# Side chain by side chain: a minibinder for a DUF7344 protein

The target is a DUF7344 domain-containing protein from Halobacteria, and the sequence here may represent just one domain of it. Its binding site is mostly helical, with hydrophobic side chains, several charged ones and a loop near the C-terminus.

Target sequence: MSAKKSVEAGDSLSELFDALRHVYRRRILMTVAQQNSQDEDDITSESIADGNDDALEHLQLELYHIHLPKLADAGFIDWDRDSGVITRGPRFGEIEPLLRLMHNHQDELPDDWP

Starting minibinder, 69 residues: MSELERRYYRFFRERKGFSEEEAREGAREAVALYRKVEPEDEPPGEDLVFAMTLSGLVIRARLEARRRQ

Here is the predicted structure of the unmutated complex.
């Protein structure tokens, strides 16, 4: 019992790493860190939409069924399924310092990172 | 000291103001974090780079926070 509480910070970090493992989730979280409100269309944004409507629909389905539920369940975002609006969740403050580190050290990150 | 631990140690020693003891402790913590969050023994290359990058950034931030106290 006491061992669980002493490792609590480590368990939280495992959730942070899991949340950031996918490029779309990194993009969602980095955008929400810069502005508290966005919607699903903003995430899938114009660079993909201009070239391929079918690819955009598949991306929107992945966001709806996989990435947004995962981030919301972890508490890092609040997601209104009816409106598509995404805001910072109650646990966003736990991941925000790492997002700022990634932002401030972008030239040290791999090429496929946000 | 493992090869992974030596890589983190060197990284932290090259940062301004980190002592030998801070870098040694930080390297142990970074390896421990990497092992905790990486579920596979031999992850693909991109997953390896991901795990090492984030573990290093997290421990770097912790070391910087400790220096302020």
């Amino acid at each position: 019992m006491s061992a669980k509480k002493s490792v609590e910070a480590g368990d939280s970090l495992s959730e942070l790493f899991d949340a950031l493992r996918h490029v779309y989730r990194r993009r969602i979280l980095m955008t929400v860190a810069q502005q508290n409100s966005q919607d699903e269309d903003d995430i899938t944004s114009e660079s993909i939409a201009d070239g391929n409507d079918d690819a955009l629909e598949h991306l929107q389905l992945e966001l709806y069924h996989i990435h947004l539920p995962k981030l919301a369940d972890a508490g890092f975002i609040d997601w209104d399924r009816d409106s598509g609006v995404i805001t910072r969740g109650p646990r966003f403050g736990e991941i925000e310092p790492l997002l700022r580190l990634m932002h401030n050290h972008q030239d040290e990150l791999p090429d496929d990172w946000p | 000291m493992s090869e992974l631990e030596r890589r983190y140690y060197r990284f932290f020693r090259e940062r301004k103001g980190f002592s030998e003891e801070e870098a040694r402790e930080g390297a142990r913590e970074a390896v421990a974090l990497y092992r905790k969050v990486e579920p596979e023994d031999e992850p693909p290359g991109e997953d390896l780079v991901f795990a090492m990058t984030l573990s290093g950034l997290v421990i770097r931030a912790r070391l910087e926070a400790r220096r302020r106290q």

Every structure and outcome below is a prediction, and none comes from an experiment. Each design makes one edit to the baseline, the best binder so far.

## 1. E38V

E38V, in a binder loop, is predicted to impair binding. The binder's Glu38 forms a salt bridge with target Arg21, which uncharged valine cannot do. That loss may matter, but the variant's position on the target is uncertain. The starting design remains the baseline.

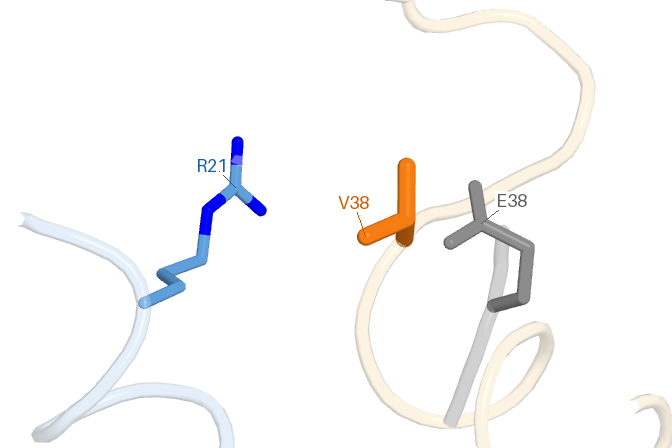
E38V beside target Arg21, with the old side chain in gray, the new one in orange and the target in blue. Dashes in these pictures mark polar contacts in a single prediction; the discussion ignores those that don't recur across predictions.

## 2. R15D

Predicted binding is impaired by R15D in binder helix 1, so the edit is dropped. Arg15 only grazes target Glu108. Aspartate reverses the charge and might repel that glutamate, though no reliable complex emerges to show this.

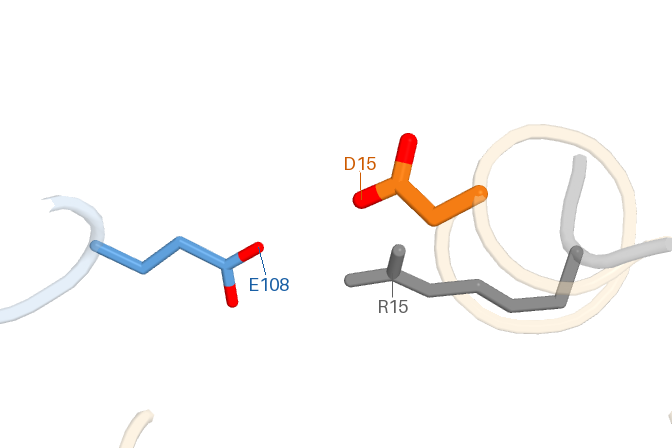
R15D overlaid on the baseline's pose, with target Glu108.

## 3. E38N

E38N is predicted to impair binding, and the baseline stands. Asparagine keeps the binder's loop position polar but cannot form the salt bridge to target Arg21. As with valine, the placement is uncertain, which suggests that this baseline needs the charge itself.

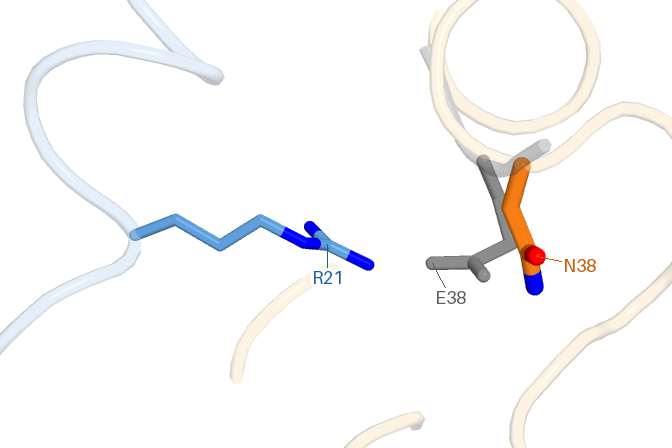
E38N overlaid on the baseline's pose, with target Arg21.

## 4. R60Y

In binder helix 3, R60Y is predicted to improve binding and joins the baseline. Arg60 rests against target His105, hydrogen-bonds to it and forms a salt bridge with target Glu108. Tyrosine keeps only the packing against His105, which may suit its flat ring.

The whole binder also shifts. Its Arg7 meets target Pro114, and its Tyr8 and Phe11 meet target Trp113, while its Phe50 leaves target Phe17, Arg21 and Trp113. The gain may owe something to this rearrangement.

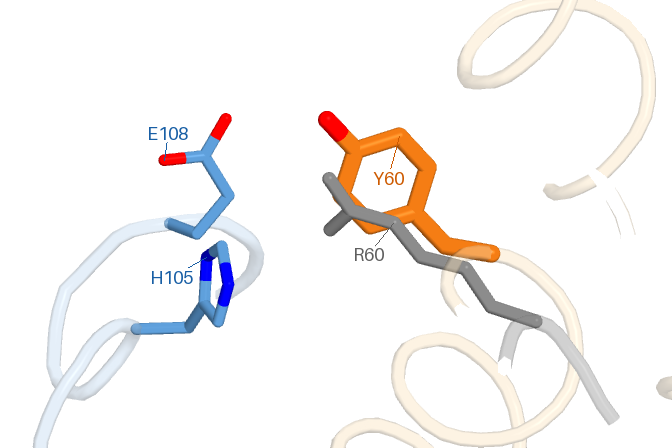
R60Y with target His105 and Glu108.

## 5. E38V

On the baseline carrying Tyr60, E38V is predicted to improve binding and is kept. The salt bridge to target Arg21 disappears and valine finds no lasting partner, so the contacts do not explain the gain. The contrast with design 1 shows that an edit's effect can depend on the rest of the binder.

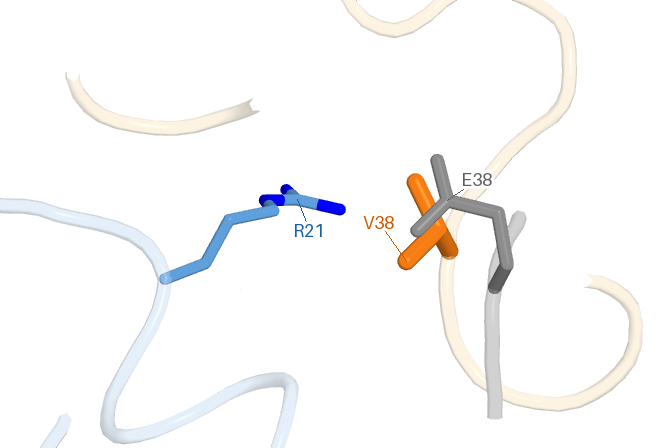
E38V with target Arg21.

## 6. F50L

F50L in binder helix 3 is predicted to impair binding severely, so Phe50 stays. Its ring lies against target Leu20, Arg26 and Met102. The smaller leucine probably fills this space less well, and the variant cannot be placed with confidence.

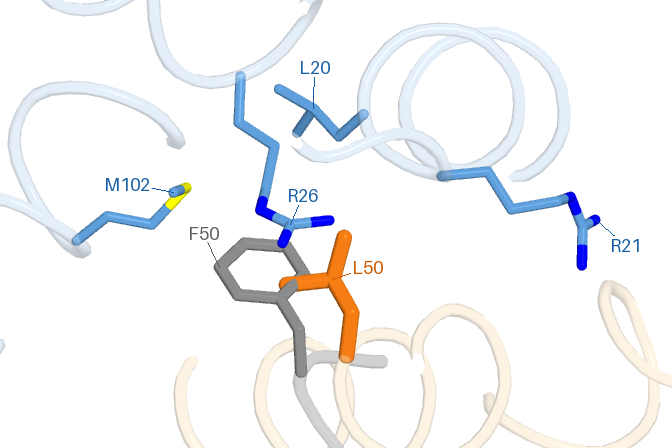
F50L with target Leu20, Arg21, Arg26 and Met102.

## 7. K16F

K16F, in binder helix 1, sharply impairs predicted binding and is discarded. Lys16 forms a salt bridge with target Glu108, for which a bulky, nonpolar ring is probably a poor partner. The new contacts are too uncertain to read.

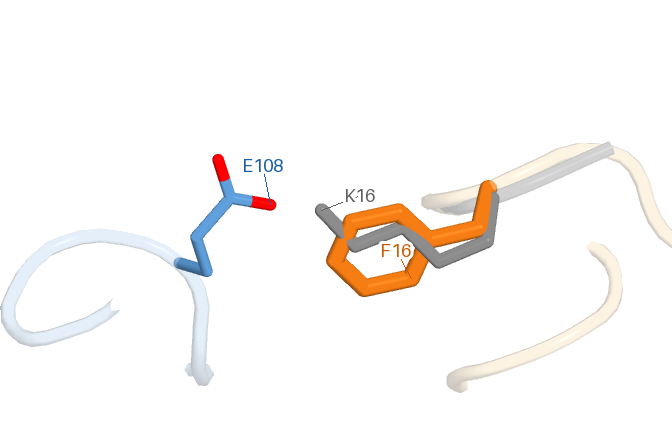
K16F overlaid on the baseline's pose, with target Glu108.

## 8. L33I

In binder helix 2, L33I is predicted to impair binding greatly. Leu33, which stays, nestles against target Leu13. Isoleucine has the same size but branches closer to the backbone, which may disturb the helix or its packing. No dependable binding arrangement emerges.

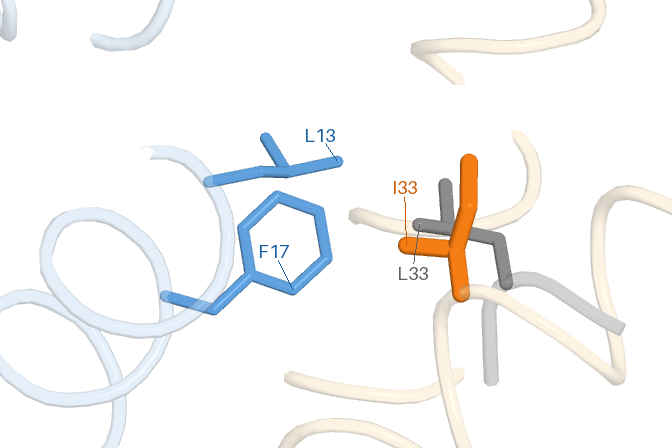
L33I with target Leu13 and Phe17.

## 9. R7Y

Predicted binding improves with R7Y in binder helix 1, making this the new baseline. Arg7 merely brushes target Pro114, and tyrosine has no consistent contact with the target. The interface offers no clear reason for the gain.

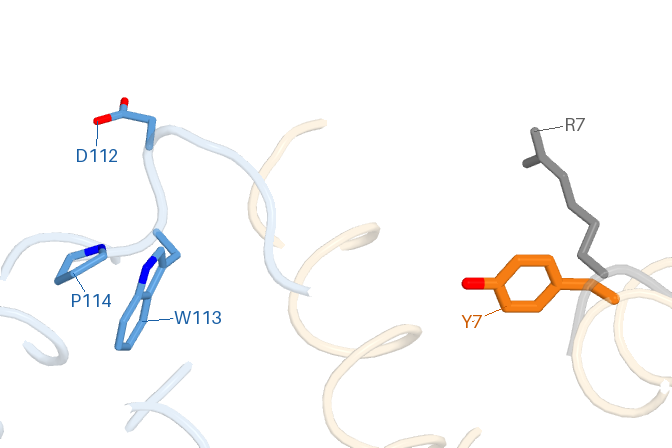
R7Y with target Asp112, Trp113 and Pro114.

## 10. A51M

A51M in binder helix 3 is predicted to improve binding and is carried forward. Alanine scarcely reaches target Phe17, whereas methionine lies against both Phe17 and Arg21. Its long, flexible side chain plausibly fills space that alanine leaves empty.

Nearby, binder Asp47 switches its salt bridge from target Arg26 to Arg21, and binder Pro39 loses contact with Arg21.

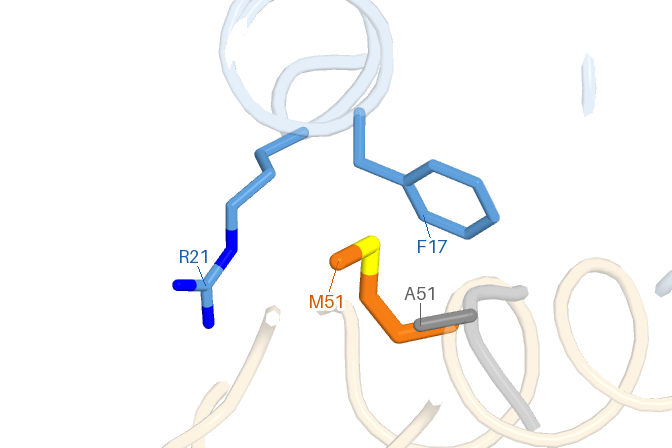
A51M with target Phe17 and Arg21.

## 11. L33I

With Tyr7 and Met51 now in the binder, L33I is predicted to impair binding, though less than before. Isoleucine keeps the contact with target Leu13 and adds Phe17. Binder Val37 gains a backbone hydrogen bond to target Arg21, while binder Lys36 leaves target Gly10. These contacts do not readily explain the decline, although leucine's shape may fit better. Leu33 stays.

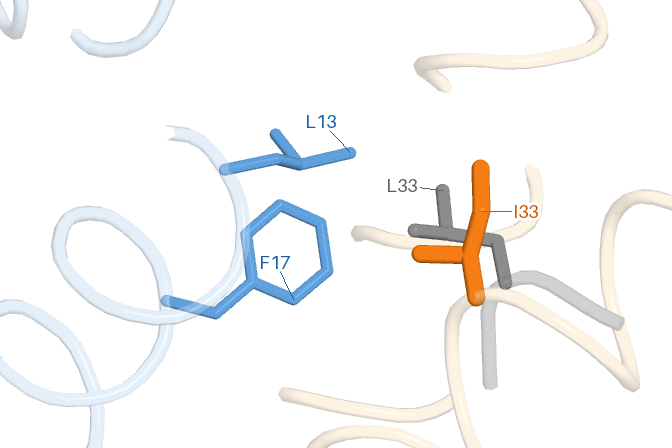
L33I with target Leu13 and Phe17.

## 12. M51Q

M51Q impairs predicted binding, so the baseline keeps methionine. Glutamine, similar in length but polar, still reaches target Arg21 yet loses Phe17. Binder Asp47 also swings back from target Arg21 to Arg26. Together with the alanine result, this suggests that position 51 needs both reach and a nonpolar surface.

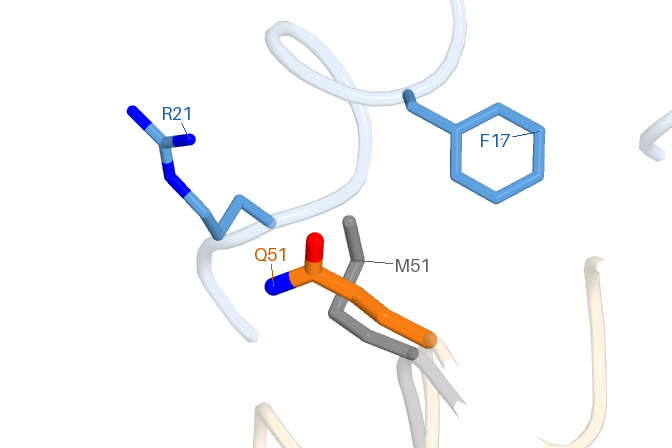
M51Q with target Phe17 and Arg21.

## 13. L57F

L57F in binder helix 3 is predicted to impair binding substantially and is set aside. Leucine sits against target Leu101 and His105. Phenylalanine keeps both and adds Glu108 and Leu109, but binder Phe50 loses target Leu109 and binder Lys36 loses target Gly10. The larger ring may crowd the interface: touching more of the target need not mean fitting it better.

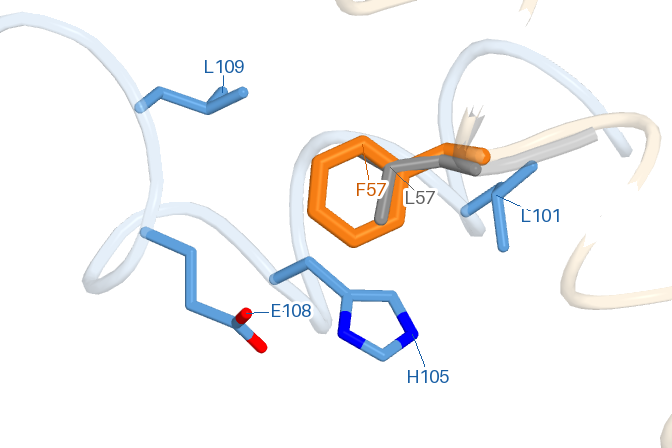
L57F with target Leu101, His105, Glu108 and Leu109.

## 14. V49E

V49E in binder helix 3 leaves predicted binding essentially unchanged, and the baseline keeps valine. Both side chains lean on target Pro110. Glutamate may make that contact through its carbon stem while its charge faces water.

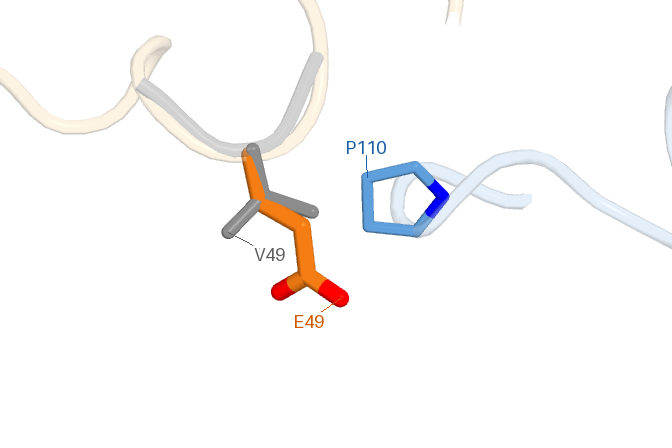
V49E with target Pro110.

## 15. F50L

On the current baseline, F50L is predicted to impair binding, less severely than in design 6. Binder Phe50 now touches target Leu20, Arg26, Met102, Leu109, Pro110 and Trp113. Leucine gives up Leu20, Met102 and Leu109, apparently too small to span the pocket. Binder Leu54 picks up target Met102, but this does not seem to compensate, and Phe50 is retained.

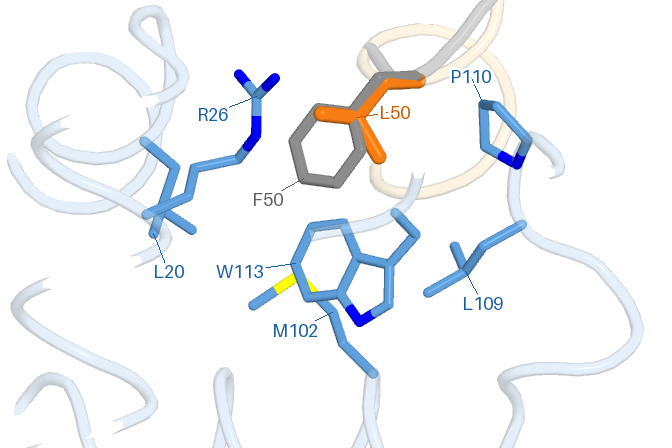
F50L with target Leu20, Arg26, Met102, Leu109, Pro110 and Trp113.

## 16. V37L

Binding is predicted to stay about the same with V37L in binder helix 2. Either residue rests on target Ser14 and Phe17, suggesting room for a slightly larger hydrophobic side chain but little benefit from one. The baseline keeps valine.

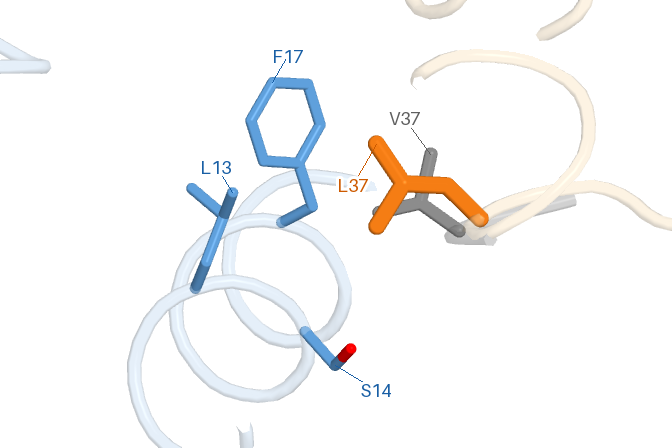
V37L with target Leu13, Ser14 and Phe17.

## What this target wants from a binder

The best binder is design 10, which carries R7Y/E38V/A51M/R60Y. Together these edits are predicted to improve binding greatly over the start, and the interface is modelled with confidence.

Final sequence: MSELERYYYRFFRERKGFSEEEAREGAREAVALYRKVVPEDEPPGEDLVFMMTLSGLVIYARLEARRRQ

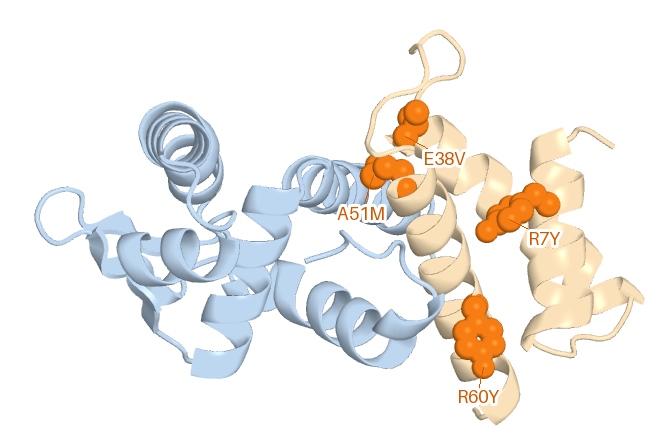
The final complex, with the target in pale blue, the binder in pale orange and the side chains that differ from the start as orange spheres.

The predictions favor a hydrophobic interface carried mainly by binder helix 3. Position 50 prefers an aromatic ring to leucine in the pocket around target Leu20, Met102 and Trp113. Position 51 suits a long, nonpolar side chain that reaches target Phe17, which binder Leu54 and Val58 also contact. Leucine at 57 and tyrosine at 60 are favored against target His105, as is leucine at 33, on helix 2, against target Leu13.

Complementary charges surround this core in the model. Binder Arg15 and Lys16 pair with target Glu108, and binder Glu42 and Asp47 pair with target Arg21. Binder positions 37 and 49 tolerate the edits tried. Tyr7 and Val38 are favored without steady target contacts, the latter only after Tyr60 is in place.

The predictions argue against removing the binder's positive charge at 15 or 16, branching near the backbone at 33, shrinking 50, making 51 polar or enlarging 57.